User: I'd like to learn what makes a nanobody suit one particular target, the mRNA interferase HigB from Endozoicomonas, a toxin that cuts messenger RNA. Numbering runs straight along each chain, not by an antibody scheme.

Target, HigB: MHIIAKKKFVEATQKHPRYADAIMETYQVLSKGSFTDTHVLQRIFKSLERFRYDKDAYIIDISGNHMRLIGIFYFKSQKVFIKHIVDHKEYDQIIKRCRKGGKL

Starting nanobody: QVQLQESGGGLVQAGGSLRLSCAASGRDFSDFVIGWFRQAPGKEREFVAAINLYVGITKYVDSVKGRFTISRDNSKNTVYLEMNSLKPEDTAVYYCGALEGFTSGISNPEYYEYWGQGTQVTVSS

The predicted pose of the binder on its target:
């Protein structure tokens, strides 16, 4: 898929160097893969969950439950917009914000 | 009932070449990673190379880069490890492993669900 943007992954590796290899491995698979729908995507990324507060947003775990990627997936155009690549603490803050109607 | 069978091991002189095969059966492997690992006597099983069959991305340990090539046949049922410029340090039992889907850290043997029985590679001086 076309990743908008790789910069989000690079920034996440700098902020979380312990998980840098896992973050970049996730980038490589998403970038090289053609995922026609959520079922195809979930066969490869078994942790795939729908993000409750946005219809096209999905969550992928990175390095088990240590890091989470939240992205907007457009399967027809094969594009994904990376919103967040964060640890569990920051993820809980995003959930809290979105539950109250805040911006993703 | 997934089964992996390694073949192609043997005795070879330093500087020589071997091609290992990992034949996979029992299911569709199109969503798998196939990895090669090796274990020398008294050492832990170490990562050599892997290929994910869903996007064709390869990974190598630094010590084999430029000497080893991982590849697959068109059916994706057989994965090869072409080993060139072999050194005595490459002497080990070589195992293929299989891992379904994406997992971070495909160099970690603990994530692999299925293993072959191994094939001996011996490199003499």
């Amino acid at each position: 898929m076309h990743i908008i943007a790789k910069k989000k992954f690079v920034e996440a590796t700098q902020k979380h160097p312990r998980y840098a290899d896992a973050i970049m491995e996730t980038y490589q698979v998403l970038s090289k893969g053609s995922f026609t729908d959520t079922h195809v995507l979930q066969r490869i990324f078994k942790s795939l969950e729908r993000f409750r507060y946005d219809k096209d947003a999905y969550i992928i775990d990175i390095s088990g439950n240590h890091m989470r990627l939240i992205g907007i997936f457009y399967f027809k155009s094969q594009k994904v917009f990376i919103k967040h690549i964060v640890d569990h603490k920051e993820y809980d803050q995003i959930i809290k914000r979105c539950r109250k109607g805040g911006k993703l | 009932q997934v089964q992996l069978q390694e073949s192609g091991g043997g005795l070879v002189q330093a500087g020589g070449s071997l091609r290992l095969s990992c034949a996979a059966s029992g299911r569709d492997f199109s969503d798998f990673v196939i990895g090669w690992f090796r274990q020398a006597p008294g050492k832990e099983r170490e990562f050599v190379a892997a290929i994910n069959l869903y996007v064709g991305i390869t990974k190598y340990v630094d010590s084999v880069k430029g000497r080893f090539t991982i590849s697959r046949d068109n059916s994706k049922n057989t994965v090869y490890l072409e080993m060139n410029s072999l050194k005595p340090e490459d002497t080990a039992v070589y195992y293929c492993g299989a891992l379904e889907g994406f997992t971070s850290g495909i160099s970690n043997p603990e994530y692999y669900e299925y293993w072959g029985q191994g094939t001996q590679v011996t490199v003499s001086s």

How does the starting design sit?

Reply: All three CDRs touch the target. In CDR1, the binder's D31 forms a salt bridge with the target's R43 and rests on I44. In CDR2, Y54 covers V29 and I44, V55 lies against K32, I57 spans Q28, V29 and K32, and K59 pairs with the acid E25. In CDR3, E100 pairs with K46, F102 fills a greasy patch around V29, I44 and F45, S104 hydrogen-bonds to the backbone of S63, and the backbone of G105 bonds to E25. These structures, and every binding effect we discuss, are computer predictions, not measurements.

User: Take F32Y/Y54M/I57V. F32 has no steady target contact, while Y54 and I57 sit on the helix around V29. Does this variant outperform the starting design in predicted binding?

Reply: No, it is predicted to underperform, by a clear margin, so the starting design remains the running best. Y32 still finds no steady contact, and V57 keeps all of I57's. M54 holds I44 but loses V29, and D31 no longer rests on I44. Perhaps methionine, lacking an aromatic ring, covers this surface less well, though three mutations came together.

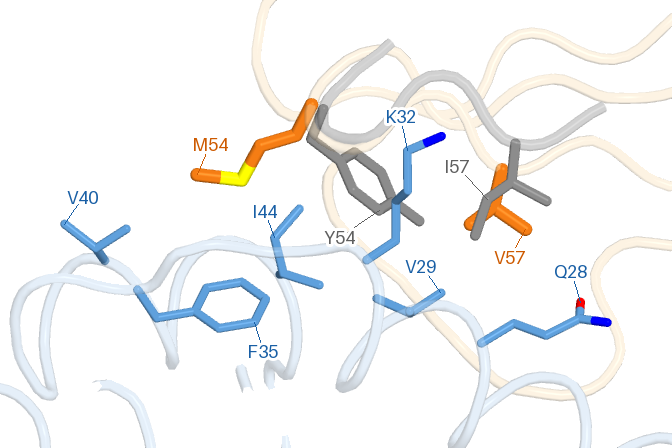
Close-up of I57V and Y54M near the target's Q28, V29, K32, F35, V40 and I44, with old side chains gray, new ones orange and target residues blue. Throughout, dashed lines are the polar contacts of just the one model drawn; a bond that most other predictions lack is treated as absent in the text.

User: Say we engineer Y54H/F102Y/I106N into the binder. Y54 covers V29 and I44, F102 fills the greasy patch, and I106 only grazes E25. Is the predicted result gain, loss or no real change?

Reply: A large predicted loss. The model finds no dependable placement for this variant, so there are no new contacts to read. Histidine is smaller and more polar than tyrosine and may offer V29 and I44 less, but the blame can't be divided among the three.

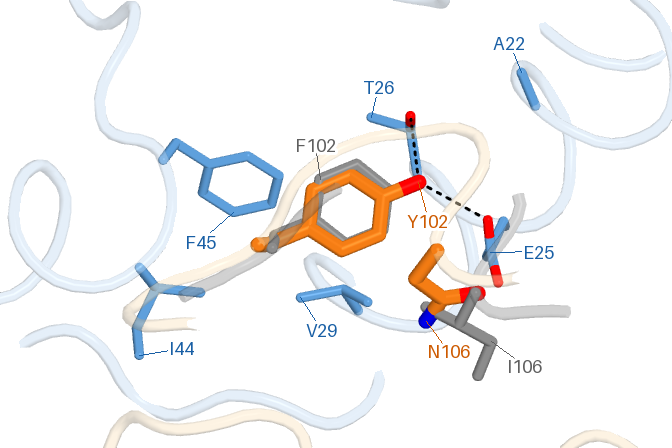
Close-up of F102Y and I106N near the target's A22, E25, T26, V29, I44 and F45.

User: How would D31E alone change the predicted interaction? D31 pairs with R43 and touches I44.

Reply: It would weaken it, plainly though not drastically. E31 keeps the salt bridge and still touches both R43 and I44, so the contacts barely register a difference. Glutamate carries the same charge on a longer side chain, and that extra length may fit less well here.

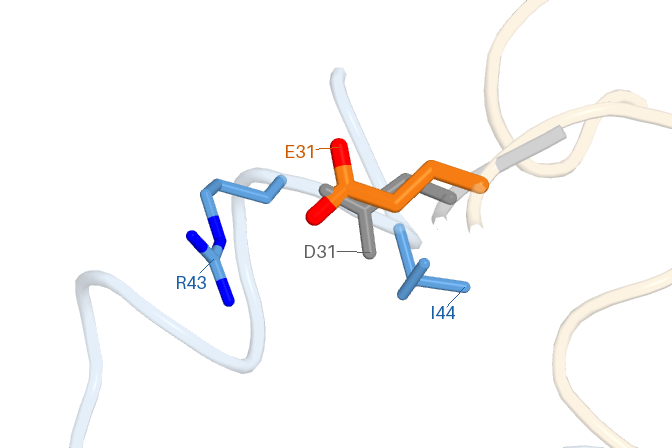
Close-up of D31E near the target's R43 and I44.

User: Now D31Y/Y54W/V55N, still on the starting design. That replaces the acid facing R43, the ring over V29 and I44, and the valine against K32. Is it an improvement in predicted binding?

Reply: No, a severe predicted regression, again without a trustworthy pose. One likely contributor is that tyrosine has no negative charge to offer R43. The other two mutations could matter as much.

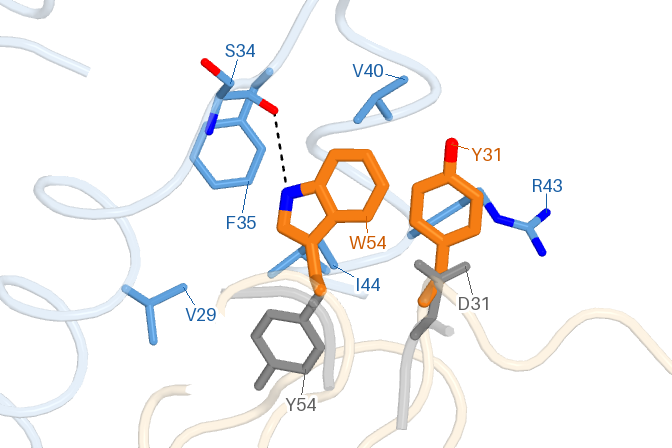
Close-up of Y54W and D31Y near the target's V29, S34, F35, V40, R43 and I44.

User: What about F102Q by itself? F102 touches E25, T26, V29, I44 and F45, and its backbone pairs with that of I44. Does the variant lose predicted affinity?

Reply: No, it is predicted to gain affinity, clearly, and F102Q is carried forward. That is surprising, since Q102 merely grazes I44 and G64, and E100 gives up its salt bridge with K46. Meanwhile the binder's Y54 leaves V29, touches F35 and hydrogen-bonds to the backbone of S34. The smaller, polar side chain may help indirectly through such shifts, but the contacts don't settle it.

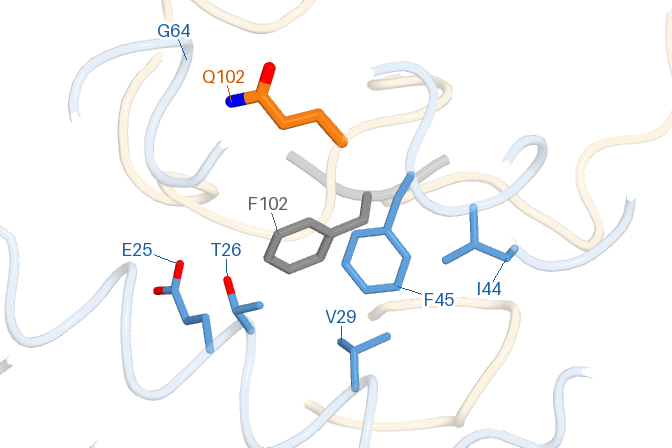
Close-up of F102Q near the target's E25, T26, V29, I44, F45 and G64.

User: On that new background, does D31E/Y54M outperform the running best in the predictions? D31 still pairs with R43, and Y54 now holds the S34 backbone, F35 and I44.

Reply: No, it falls far short, and the model can't place it with confidence. Methionine can't replace tyrosine's hydroxyl at the S34 backbone, which may be part of the problem. D31E was also predicted to cost binding on its own in the starting design.

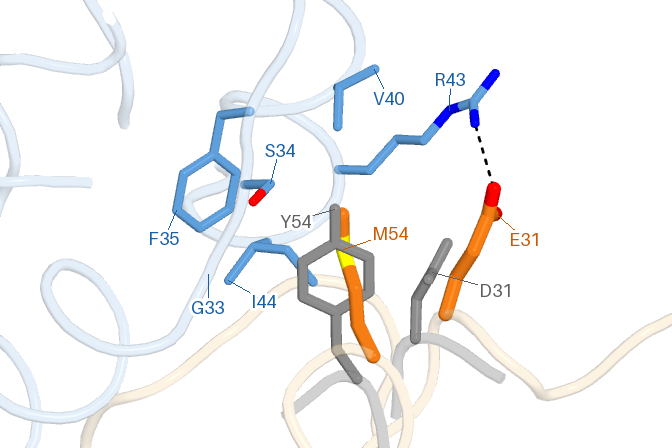
Close-up of Y54M and D31E near the target's G33, S34, F35, V40, R43 and I44.

User: Suppose D31 stays and we make Y54M/I57V. I57 lies along Q28, V29 and K32. Predicted gain, loss or no real change?

Reply: A large predicted loss, this time with a readable pose. V57 retains all three of I57's contacts. M54 touches F35, R43 and I44 but has lost the hydrogen bond to S34, which is the likeliest weakness. Around it, D31 leaves I44, and V55 trades K32 for G33.

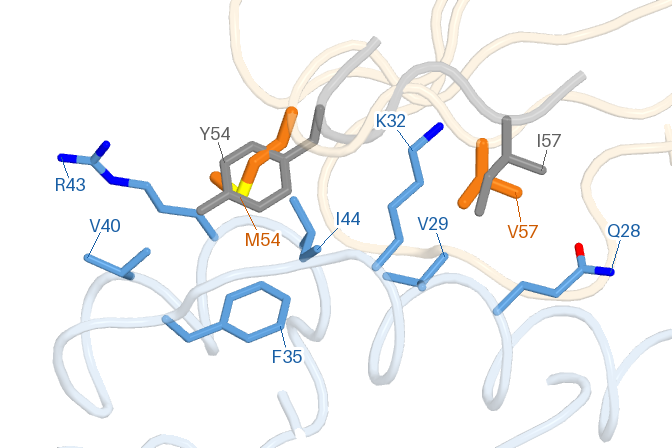
Close-up of Y54M and I57V near the target's Q28, V29, K32, F35, V40, R43 and I44.

User: How would D28G/Y111L change the predicted interaction? D28 has no steady contact, while Y111 hydrogen-bonds to the backbone of S63 and lies on G64.

Reply: It would strengthen it, clearly, and both mutations join F102Q in the running best. Yet G28 still touches nothing steadily, and L111 only brushes S63 and G64. A hydrogen bond disappears and nothing visible replaces it, so the contacts don't explain the gain, nor can it be assigned to either mutation.

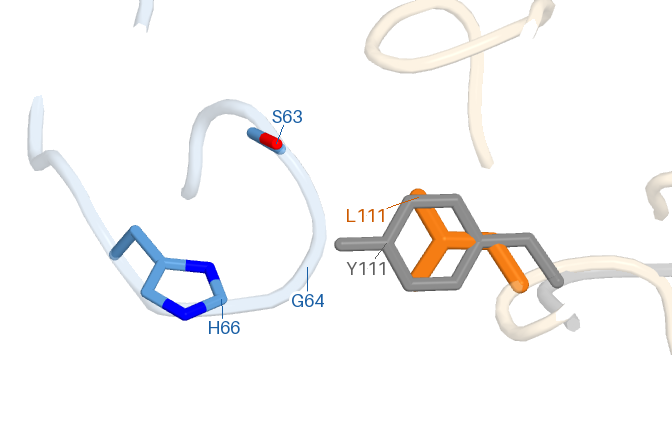
Close-up of Y111L near the target's S63, G64 and H66.

User: Next is Y54L/G105A/I106V. Y54 holds S34, F35 and I44, and the backbones of G105 and I106 both bond to E25, with I106 also resting on it. Does this represent a predicted improvement?

Reply: No, a steep predicted regression, and no reliable pose to inspect. Leucine has neither tyrosine's ring nor its hydroxyl, so position 54 probably suffers. The CDR3 changes look milder on paper, but nothing here clears them.

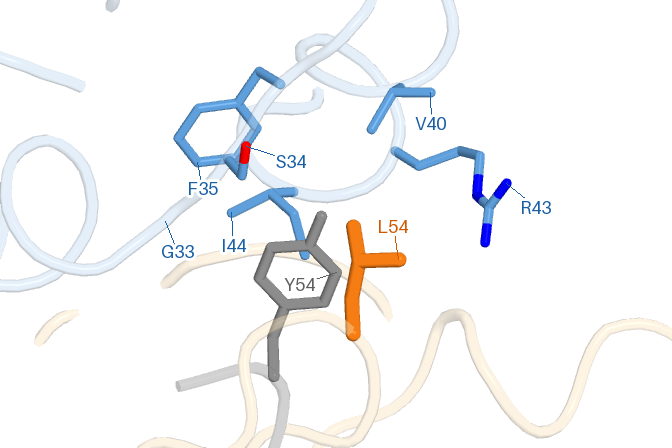
Close-up of Y54L near the target's G33, S34, F35, V40, R43 and I44.

User: Does Y54R/I57V/I106V lose predicted affinity? It changes that same tyrosine, the isoleucine along Q28, V29 and K32, and the one beside E25.

Reply: Yes, a great deal is lost. R54 still touches I44 but sits close to the target's R43, where two positive charges should repel. V57 keeps its contacts, whereas V106 is left grazing E25. D31 also loses I44, and V55 swaps K32 for G33.

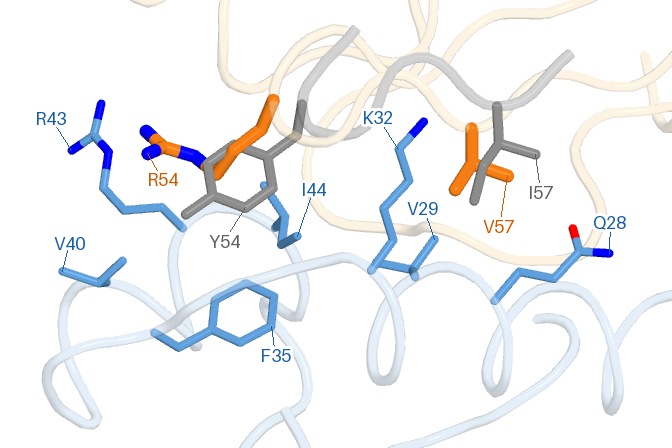
Close-up of Y54R and I57V near the target's Q28, V29, K32, F35, V40, R43 and I44.

User: Could Q102F, restoring the original phenylalanine, outperform the running best in the predictions? Q102 only grazes I44 and G64.

Reply: No, it underperforms badly. F102 recovers its whole greasy patch and the backbone pairing with I44. In exchange, the backbone pairing between the binder's G101 and the target's K46 is lost, and T103 leaves V29 and F45. The bulky ring may be displacing its neighbours, so more contact at one position needn't mean better predicted binding.

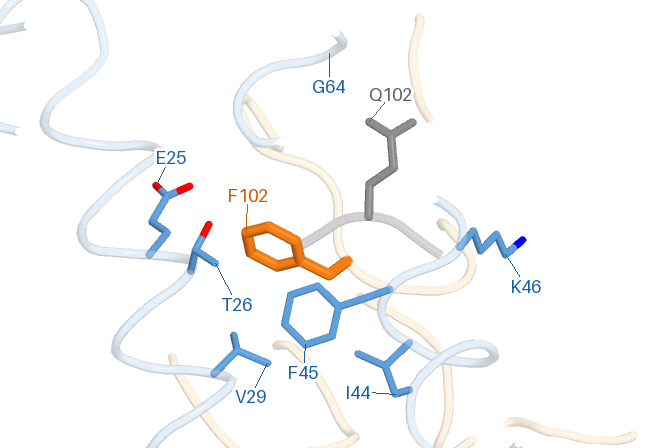
Close-up of Q102F near the target's E25, T26, V29, I44, F45, K46 and G64.

User: Say we engineer I106L alone. I106 rests on E25 and bonds to it through its backbone. Predicted gain, loss or no real change?

Reply: No real change, so the running best stays as it is. L106 makes the same two contacts. Leucine and isoleucine are equally greasy and the same size, which fits the result.

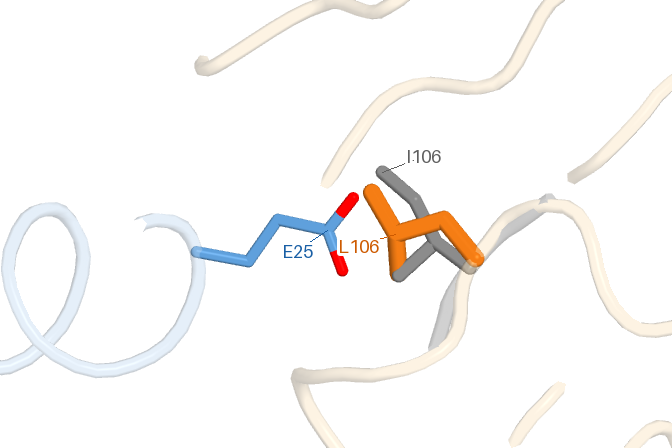
Close-up of I106L near the target's E25.

User: How would G101A/I106K change the predicted interaction? G101 pairs backbone to backbone with K46, and I106 sits on E25.

Reply: It would weaken it drastically, with no confident placement. A lysine near E25 might sound attractive on charge alone, but that promise isn't borne out in this pair. Alanine is bulkier than glycine, which may disturb the pairing at 101, though the two effects can't be separated.

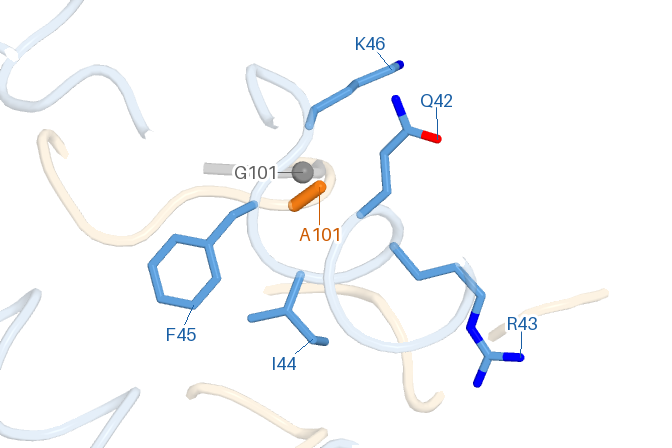
Close-up of G101A near the target's Q42, R43, I44, F45 and K46.

User: Consider N52V/E100L/I106L. N52 grazes V29, E100 grazes K46, and I106 holds E25. Is this an improvement in predicted binding?

Reply: Yes, a clear one, and all three mutations are carried forward. V52 now rests squarely on V29, a sensible greasy match. L100 has no steady contact, and L106 keeps both of I106's. Q102 also pairs with the backbone of I44 and hydrogen-bonds to that of G64. I106L was neutral alone, so the gain probably needs N52V, E100L or the combination.

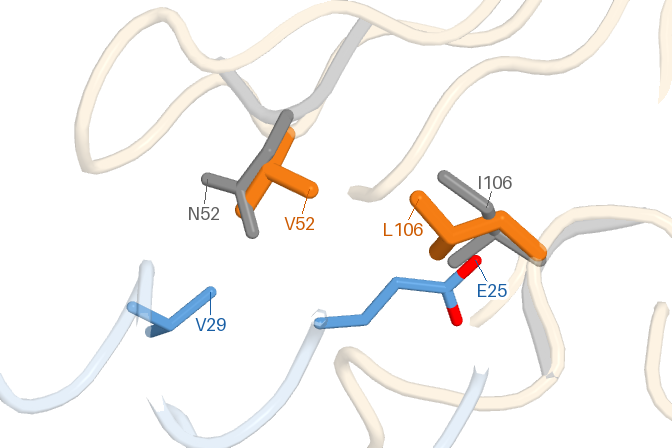
Close-up of I106L and N52V near the target's E25 and V29.

User: On this background, does Y54M/Q102F lose predicted affinity? Y54 holds the S34 backbone, F35 and I44, while Q102 holds I44 and G64.

Reply: Yes, it does, plainly. F102 regains its greasy contacts, but M54 reaches only R43 and I44, without the hydrogen bond to S34. The G101 pairing with K46 goes too, as do D31's contact with I44 and T103's with V29. The missing hydroxyl at 54 is a plausible cause, but not an isolated one.

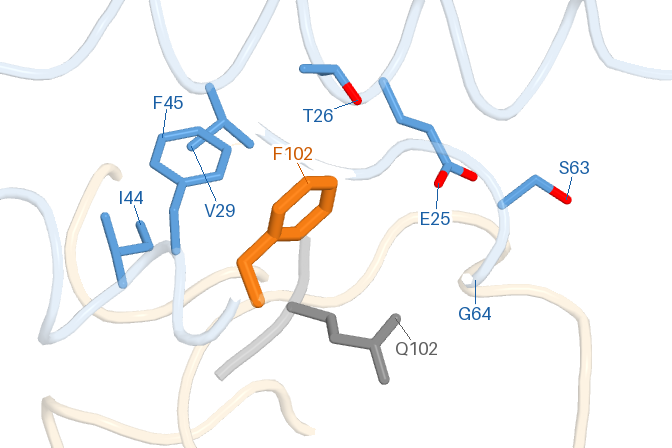
Close-up of Q102F near the target's E25, T26, V29, I44, F45, S63 and G64.

User: Does Q102F/L111I outperform the running best in the predictions? Y54 stays, and L111 only brushes S63 and G64.

Reply: No, they are predicted to perform alike, so the running best is unchanged. F102 again fills the greasy patch and keeps the I44 backbone pairing, while G101 loses K46 and T103 loses V29. I111 touches nothing steadily. Gains and losses may roughly cancel, so phenylalanine seems tolerable in this setting.

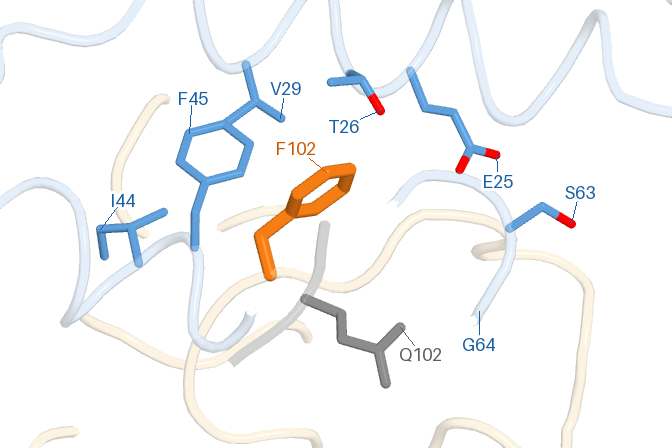
Close-up of Q102F, from the variant with L111I, near the target's E25, T26, V29, I44, F45, S63 and G64.

User: What if we engineer K59H/Q102T? K59 now bridges to both D21 and E25, and Q102 holds I44 and G64. Predicted gain, loss or no real change?

Reply: A heavy predicted loss, with no pose firm enough to interpret. Histidine is usually mostly uncharged at neutral pH, so it would be a weaker partner for two acids. Threonine's share of the damage is unknown.

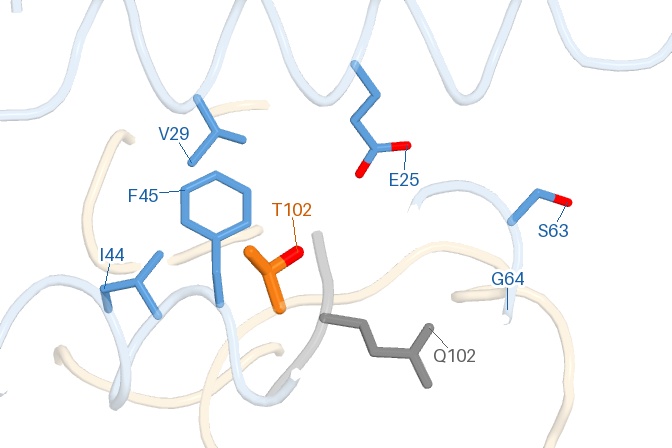
Close-up of Q102T near the target's E25, V29, I44, F45, S63 and G64.

User: How would V52I/Y54F/K59L change the predicted interaction? V52 rests on V29, Y54 holds S34, F35 and I44, and K59 pairs with the two acids.

Reply: It would weaken it greatly. I52 keeps V29, but F54, without a hydroxyl, loses S34 and F35 and lies on R43 and I44. L59 touches Q28 and gives up both salt bridges. Losing the charge at 59 is a likely cost, alongside the change at 54.

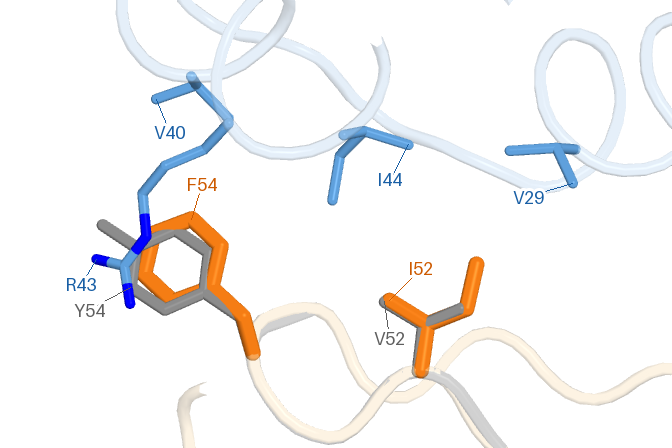
Close-up of Y54F and V52I near the target's V29, V40, R43 and I44, with the old binder laid onto the new pose.

User: And V55I/K59R? V55 lies against V29 and K32, and arginine would keep the positive charge facing D21 and E25. Is that a predicted improvement?

Reply: No, a large predicted regression. I55 keeps both contacts, and R59 keeps both salt bridges while also resting on D21. The contacts therefore don't explain the drop. Both new side chains are larger, and there may be little room for them.

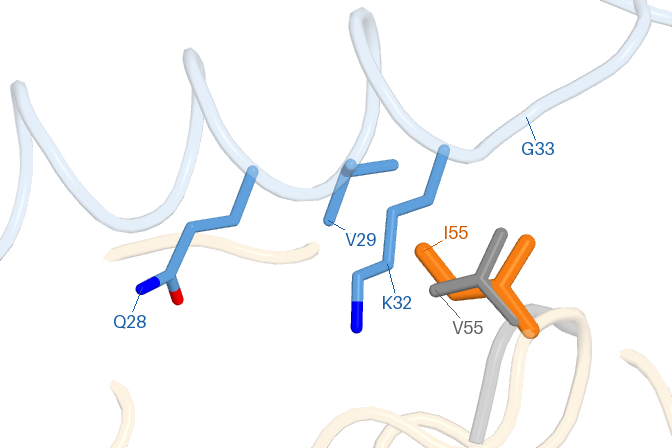
Close-up of V55I near the target's Q28, V29, K32 and G33.

User: So which design stands as the overall best, and what does this target want from a binder?

Reply: The best is the starting design with D28G, N52V, E100L, F102Q, I106L and Y111L, predicted to bind far better than the start, through an interface modelled with confidence.

Final nanobody: QVQLQESGGGLVQAGGSLRLSCAASGRGFSDFVIGWFRQAPGKEREFVAAIVLYVGITKYVDSVKGRFTISRDNSKNTVYLEMNSLKPEDTAVYYCGALLGQTSGLSNPELYEYWGQGTQVTVSS

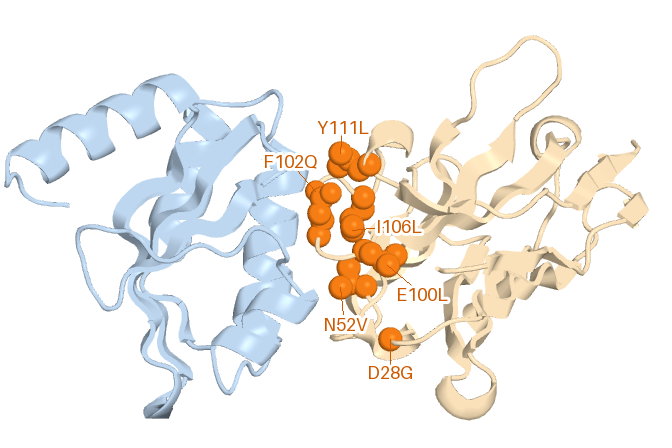
The whole final complex, with the target pale blue, the binder pale orange and the side chains that differ from the start as orange spheres.

The predictions favor a short acid at binder position 31, facing the target's R43; glutamate alone was weaker. At 54 they favor tyrosine, whose hydroxyl reaches the S34 backbone while its ring covers F35 and I44. Every replacement there fell short, though always alongside other mutations. Position 59 wants a positive charge for D21 and E25, and lysine in particular, though arginine was tried only together with V55I.

Along V29 and K32, modest greasy side chains suit 52, 55 and 57. Valine at 57 kept its contacts, but only in variants that failed. In CDR3, glutamine at 102 is favored, although phenylalanine came out level in one later combination. Leucine and isoleucine are interchangeable at 106, where each rests on E25. Glycines at 101 and 105 are worth keeping, since their backbones meet K46 and E25, but the alanine swaps were never isolated.

What to avoid is a positive charge at 54 near R43, loss of charge at 31 or 59, and the assumption that more contact means better binding. The gains from F102Q and D28G/Y111L, which the contacts don't explain, are a reason to hold these lessons loosely.